# A helical minibinder against archaeal ribosomal protein eL18

The binder covers a patch of eL18, a protein of the archaeal large ribosomal subunit, where a loop bearing an exposed methionine runs beside a helix rich in charged side chains. Two helices of the 71-residue binder lie across this surface.

Target sequence: MGRKVTGPQDINVRRIIRQLENTRIKVWKEVASYLKKARRKRVEANLGRINRITNDGEVIVIPGKLLGTGMIDKKITIGALSWSKGAKRKAEEAGITLLELSDIVKQNPSGANVKLVC

Starting binder: HKKLTKKEREYLRKRIFRTMEQMERYKKIIREIKKSGLDSKKSKKRFKNAKSDLKDAEKFLKELIKEYKSN

This is the structural model for those sequences.
Amino acid sequence: MGRKVTGPQDINVRRIIRQLENTRIKVWKEVASYLKKARRKRVEANLGRINRITNDGEVIVIPGKLLGTGMIDKKITIGALSWSKGAKRKAEEAGITLLELSDIVKQNPSGANVKLVC
Amino acid sequence: HKKLTKKEREYLRKRIFRTMEQMERYKKIIREIKKSGLDSKKSKKRFKNAKSDLKDAEKFLKELIKEYKSN
């Protein structure tokens, strides 16, 4: 994830952005555009909000951080740039597949059936 | 704003049931830790997490029930 160097971008985030853009797929390019924004404007989405807007079996991607607040009662796959310890704990307890952005794009480079959560 | 169809109401009812089941799992964890004691940092943290998760589920359940009753 984001590790060291400041703006414009952390080296790891730059690599992820390049990986996403190289797919030439709309959803991955859109994720990349969110990651290019200033760090303070990065997306944060909690499990409660995700629960309200998703259905069982869906695959979602967050161009930012997953937070653990709220209830999750869906069996889904979540790709994110990073996550809190609480988010990881609840995801594991719920049987949710939680993936880093580099991994979810490798598994689904075409972006088929991926829902962007911003 | 939009009124729910019969299928949407049934789905909402299933979500209410699943939330109640999850709440019971959190309550069970809380009871088990109370029986075994809160002596370690691990058990205290686990207890605090379960109480917080139960509170989140209770809030969510109230929202679901309110939506169900209004339709």
């Amino acid at each position: 994830m984001g590790r060291k160097v400041t703006g414009p971008q952390d080296i790891n985030v730059r690599r992820i952005i390049r990986q996403l853009e190289n797919t030439r797929i709309k959803v991955w390019k859109e994720v990349a555009s969110y990651l290019k924004k200033a760090r303070r404007k990065r997306v944060e989405a909690n499990l409660g909000r995700i629960n309200r807007i998703t259905n069982d079996g869906e695959v979602i991607v967050i161009p930012g951080k997953l937070l653990g607040t709220g209830m999750i009662d869906k069996k889904i796959t979540i790709g994110a740039l990073s996550w809190s310890k609480g988010a990881k704990r609840k995801a594991e307890e719920a049987g949710i597949t939680l993936l880093e952005l580099s991994d979810i794009v490798k598994q689904n480079p075409s972006g088929a059936n991926v829902k962007l959560v911003c | 704003h939009k009124k729910l169809t019969k299928k949407e109401r049934e789905y909402l009812r299933k979500r209410i049931f699943r939330t109640m089941e999850q709440m019971e799992r959190y309550k069970k964890i809380i009871r088990e830790i109370k029986k075994s004691g809160l002596d370690s940092k691990k058990s205290k943290k686990r207890f605090k997490n379960a109480k917080s998760d139960l509170k989140d589920a209770e809030k969510f359940l109230k929202e679901l029930i309110k939506e169900y009753k209004s339709n």

All structures and binding outcomes here come from computation, and none has been measured. Each variant is built on the best design so far, the template, and compared with it.

## Helix 2 and the target's charged helix

We begin with N to T at position 49, D to N at 53 and A to L at 57. Binder N49 rests against target R89, D53 pairs with R89 and K90, and A57 grazes M71. In predicted binding, this is a step backward. The variant has no reliable placement, and the three replacements cannot be separated.

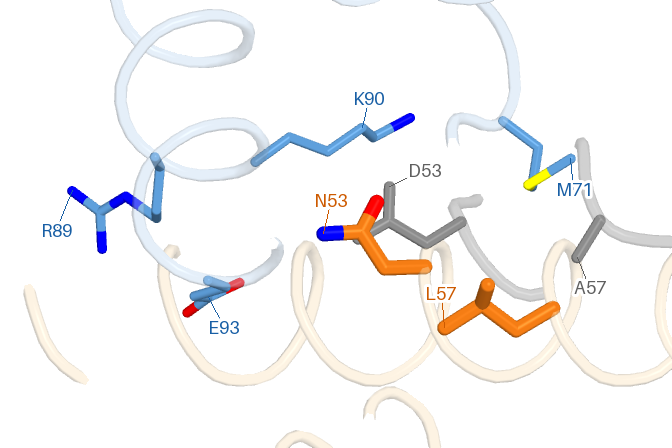
Binder D to N at 53 and A to L at 57 near target M71, R89, K90 and E93, with old side chains gray, new ones orange and target residues blue. Each close-up shows one of several predicted models, with close polar atoms joined by dashes; the text follows the consensus of the predictions, so the two can differ.

Next is K to E at position 45, where the lysine makes no lasting contact. With it, the modelled complex seems far more tightly bound. The glutamate forms a salt bridge with target K85, and an acid probably suits this basic stretch better than another positive charge. E45 enters the template.

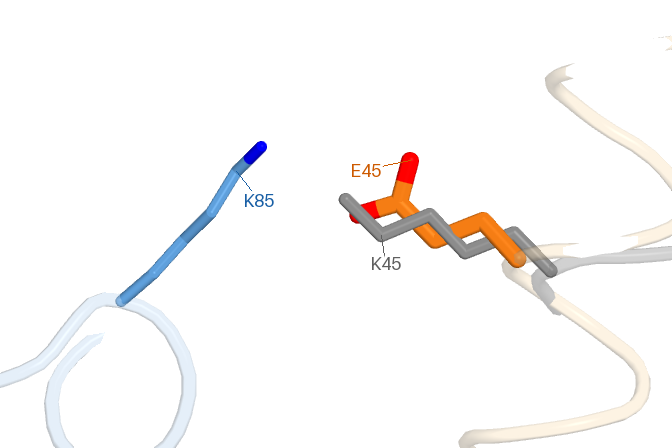
K to E at position 45, with target K85.

N to L at position 49 changes the side chain lying against target R89. I'd call it a heavy loser for predicted binding. No dependable pose emerges; perhaps leucine is a poor substitute for a polar amide beside that charged group.

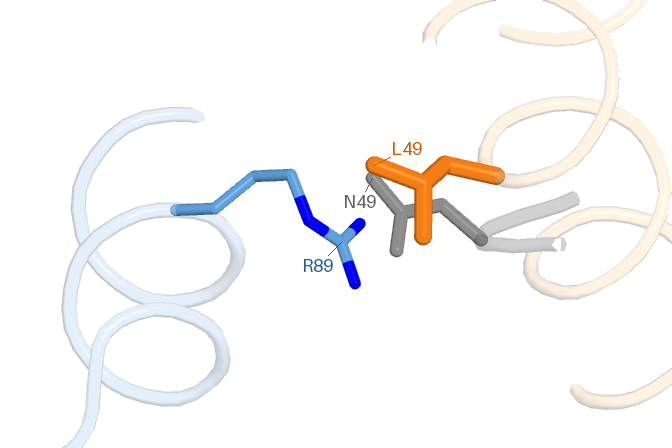
N to L at position 49, with target R89.

## Across both helices to the methionine loop

One variant combines R to Y at position 15, N to R at 49 and D to Q at 53. Binder R15, on helix 1, pairs with target D73, while the other two meet R89. Predicted affinity sinks far below the template's. Docking becomes uncertain, possibly because the old salt bridges are gone and a new arginine faces R89.

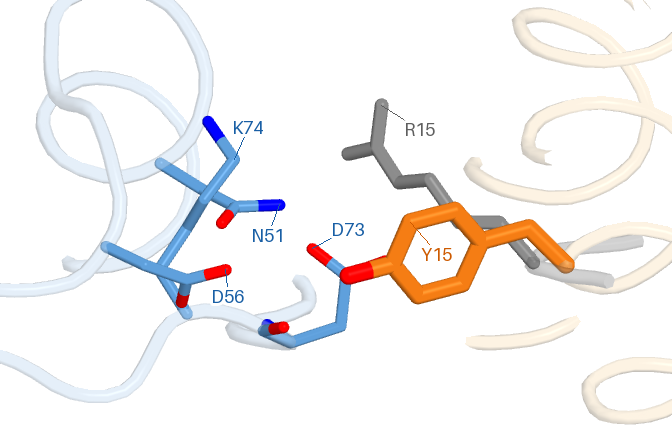
R to Y at position 15, overlaid on the template's pose, with target N51, D56, D73 and K74.

Then come Q to F at position 22, E to T at 45 and A to V at 57. Binder Q22 leans on target M71, A57 brushes it, and E45 pairs with K85. This variant is predicted to be a weaker binder. F22 and V57 meet M71 much as before, and binder Y26 gains a hydrogen bond to E93, but T45 loses the salt bridge. That loss is a plausible cause, though not an isolated one.

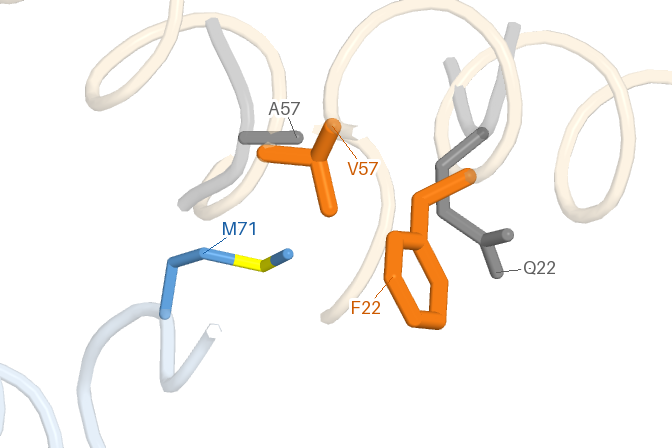
Q to F at 22 and A to V at 57, with target M71.

The next set is Y to N at position 11, D to E at 56 and F to L at 60. Binder Y11 hydrogen-bonds to target D56. The binder's own D56 engages the G70 backbone and K90, and F60 covers M71 and D73. Together, the replacements appear strongly to disfavor computed binding. Without a trustworthy pose, I can't apportion the damage.

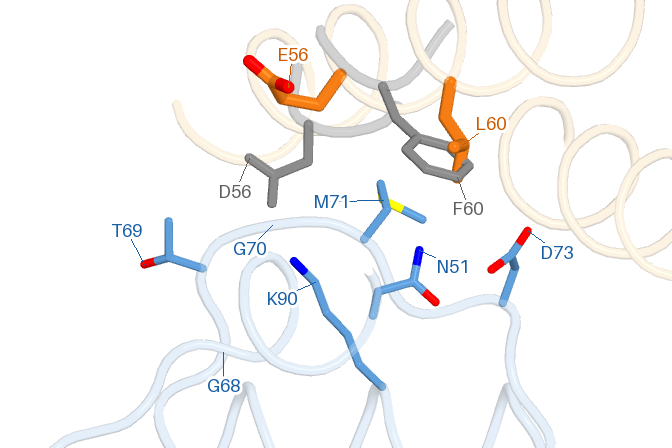
D to E at 56 and F to L at 60, with target residues including G70, M71, D73 and K90.

R to K at position 15 keeps the positive charge that pairs with target D73. For predicted binding, it is a large step backward. The model finds no settled arrangement, suggesting that charge is not enough and that arginine's reach or broad guanidinium group matters.

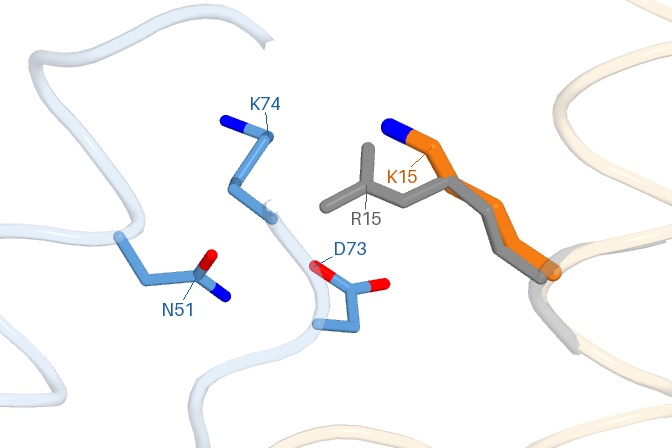
R to K at position 15, overlaid on the template's pose, with target N51, D73 and K74.

F to K at position 60 removes the ring over target M71 and D73. The modelled complex seems about as tightly bound. Lysine only skims N51, M71 and D73, and binder D56 leaves G70, but Y11 settles more closely against target D56 and K74. These changes may cancel, and F60 stays.

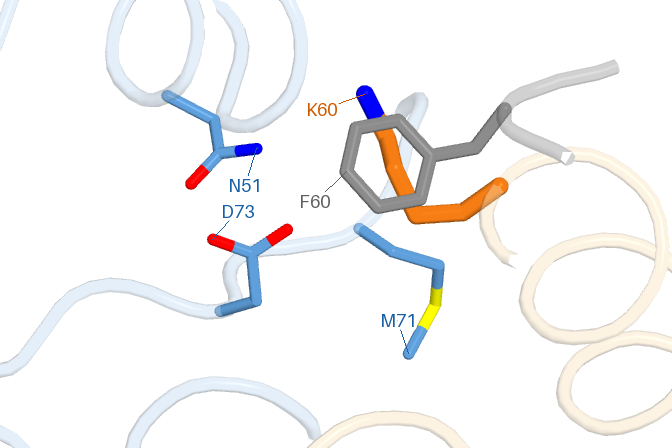
F to K at position 60, with target N51, M71 and D73.

Now take Y to N at position 11, Q to L at 22 and D to N at 53, whose original side chains meet target D56, M71 and the R89–K90 pair, respectively. I'd call the combination a major loser in the prediction. Its placement is unresolved, so no replacement can be singled out.

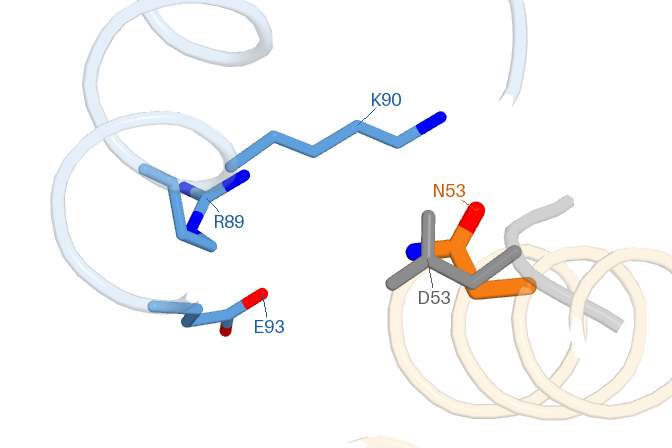
D to N at position 53, with target R89, K90 and E93.

Another variant has Y to K at position 11, D to T at 56 and F to K at 60, altering contacts with target D56, G70, K90, M71 and D73. Its predicted affinity falls far below the template's, with no convincing pose. Since K60 alone is tolerated, suspicion falls on the other replacements or the combination.

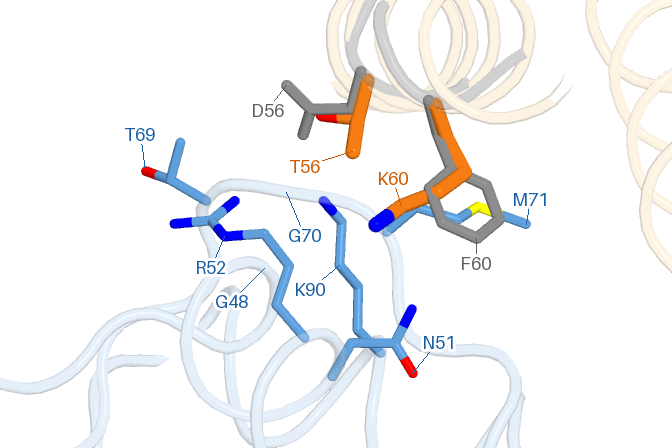
D to T at 56 and F to K at 60, overlaid on the template's pose, with target residues including G70, M71 and K90.

## Around target D73 and E93

R to H at position 15 again changes the partner of target D73. This is expected to be a much weaker binder. It docks without confidence, and histidine, shorter and mostly uncharged, probably cannot sustain the salt bridge.

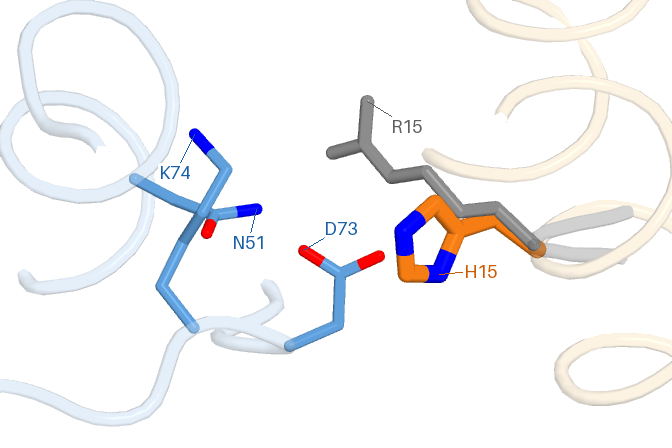
R to H at position 15, overlaid on the template's pose, with target N51, D73 and K74.

F to H at position 60 exchanges the ring that lies on target M71 and D73. Taken on its own, it appears to favor modelled binding. Histidine keeps the M71 contact and hydrogen-bonds to D73, so a polar ring seems to suit this mixed surface. The pose also shifts: binder Y11 draws closer to target D56 and K74, while binder D56 leaves G70 and D53 moves away from the like-charged E93. H60 is carried forward.

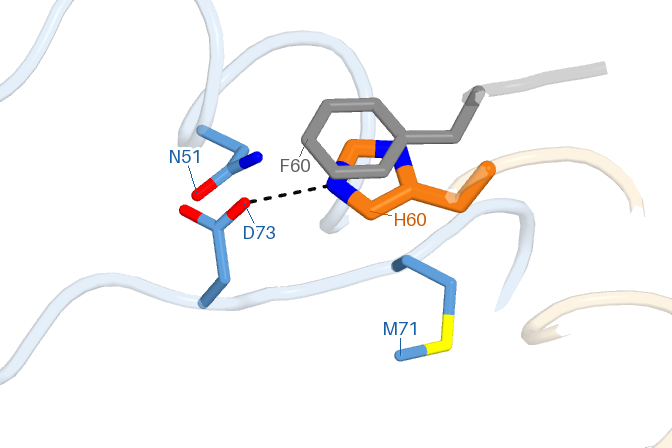
F to H at position 60, with target N51, M71 and D73.

Y to H at position 26 shrinks a ring resting on target E93. In predicted binding, it is neither a gain nor a loss. Histidine hardly reaches E93, binder R25 loses its salt bridge there, and D53 comes near that acid again. The contacts don't explain why this costs so little. Y26 stays.

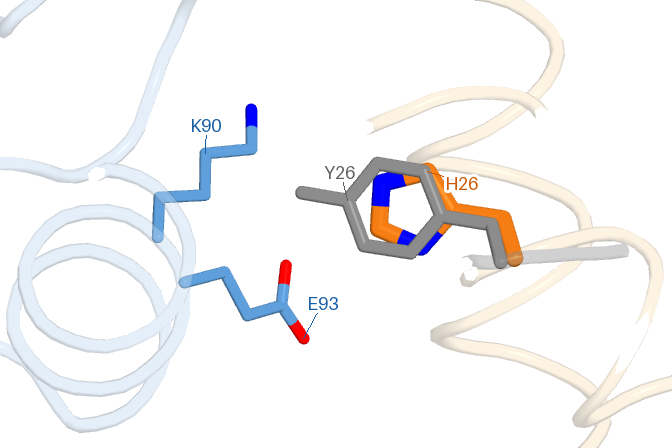
Y to H at position 26, with target K90 and E93.

R to L at position 15 replaces an arginine that now lies along target D73 and K74 as well as pairing with D73. The computed complex seems far more loosely bound. Its pose is uncertain, and I infer that hydrocarbon contact cannot stand in for the polar head.

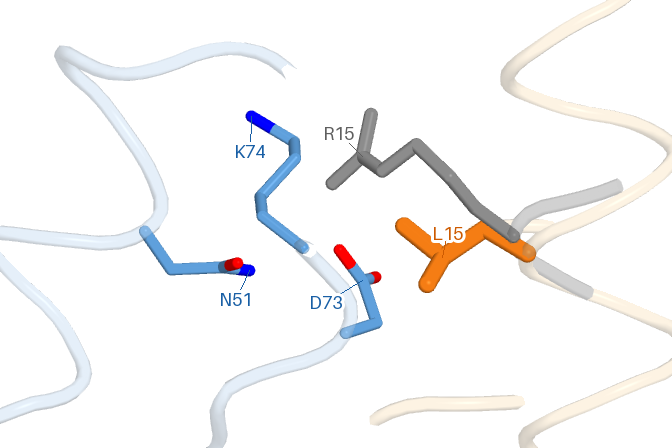
R to L at position 15, overlaid on the template's pose, with target N51, D73 and K74.

Next are Y to W at position 26, K to R at 48 and D to N at 53. Binder Y26 sits on target E93, K48 has no steady partner, and D53 pairs with R89. I'd call this set a winner for predicted binding. W26 spans R89 and E93, N53 lies against K90 and hydrogen-bonds to it, and R48 remains unengaged. Binder T19 and Q22 close onto M71, and Q22 onto A94, while N49 leaves R89 and binder D56 leaves M71. A snugger fit of helix 1 may be responsible, but no replacement earns separate credit. All three join the template.

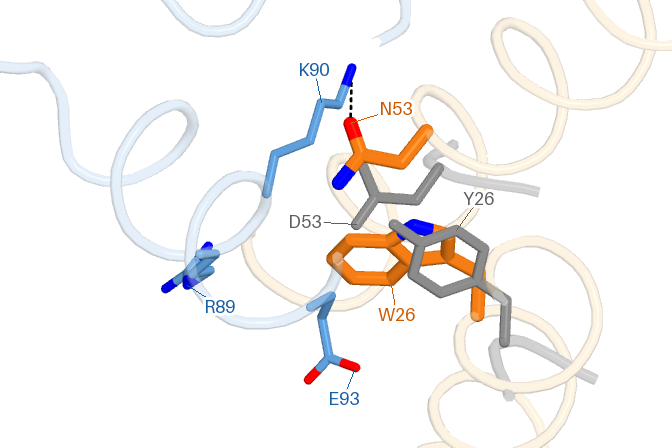
Y to W at 26 and D to N at 53, with target R89, K90 and E93.

## Both sides of the methionine loop

This variant has T to D at position 19, R to K at 46 and N to E at 53. Binder T19 touches target M71, R46 sits near the like-charged R89, and N53 bonds to K90. Predicted affinity drops far below the template's, and no pose is secure. An acid against methionine could be costly, though that is not tested alone.

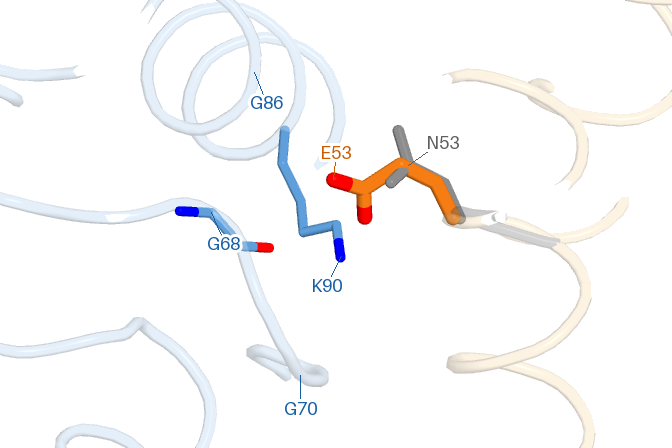
N to E at position 53, overlaid on the template's pose, with target G68, G70, G86 and K90.

R to A at position 15 trims away the side chain lying along target D73 and K74. It is predicted to bind much more weakly, with no well-defined placement. As with the other replacements here, losing arginine's particular grip on D73 is the likely reason.

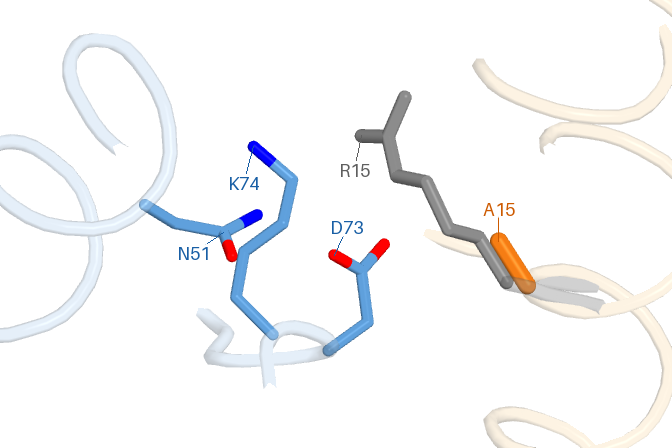
R to A at position 15, overlaid on the template's pose, with target N51, D73 and K74.

R to K at position 18 alters a residue that pairs with target D56, hydrogen-bonds to the D73 backbone and lies along K75. On its own, it appears strongly to disfavor computed binding. The pose becomes unreliable, perhaps because lysine cannot bridge the acid and the backbone as a guanidinium can.

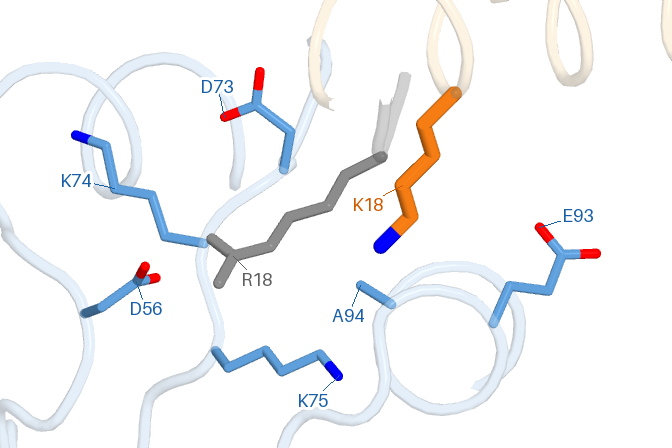
R to K at position 18, with target residues including D56, D73, K74 and K75.

## What this surface wants

The best design carries W26, E45, R48, N53 and H60. It has a confidently modelled interface and is predicted to bind far better than the start.

Its sequence: HKKLTKKEREYLRKRIFRTMEQMERWKKIIREIKKSGLDSKKSKERFRNAKSNLKDAEKHLKELIKEYKSN

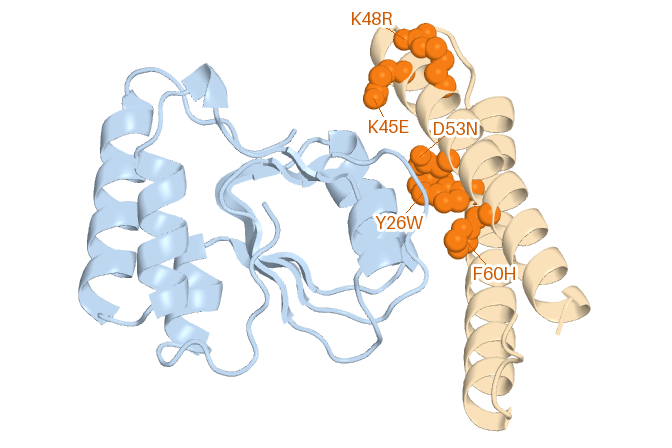
The whole final complex, with the target pale blue, the binder pale orange and side chains that differ from the start as orange spheres.

The predictions favor arginine at binder positions 15 and 18, holding target D73 and D56; even lysine fares badly at either. They favor an acid at 45, which first pairs with target K85 and in the best design with R89, and a polar ring at 60 that touches M71 while bonding to D73.

Binder T19, Q22 and A57 also surround target M71, while W26 spans R89 and E93, R25 pairs with E93, and N53 bonds to K90. Binder Y11 holds target D56, and binder D56 engages G70 and K90. These look worth preserving, although none of those side chains is tested in isolation in this design. The predictions argue against replacing either arginine, restoring a positive charge at 45, or putting leucine at 49.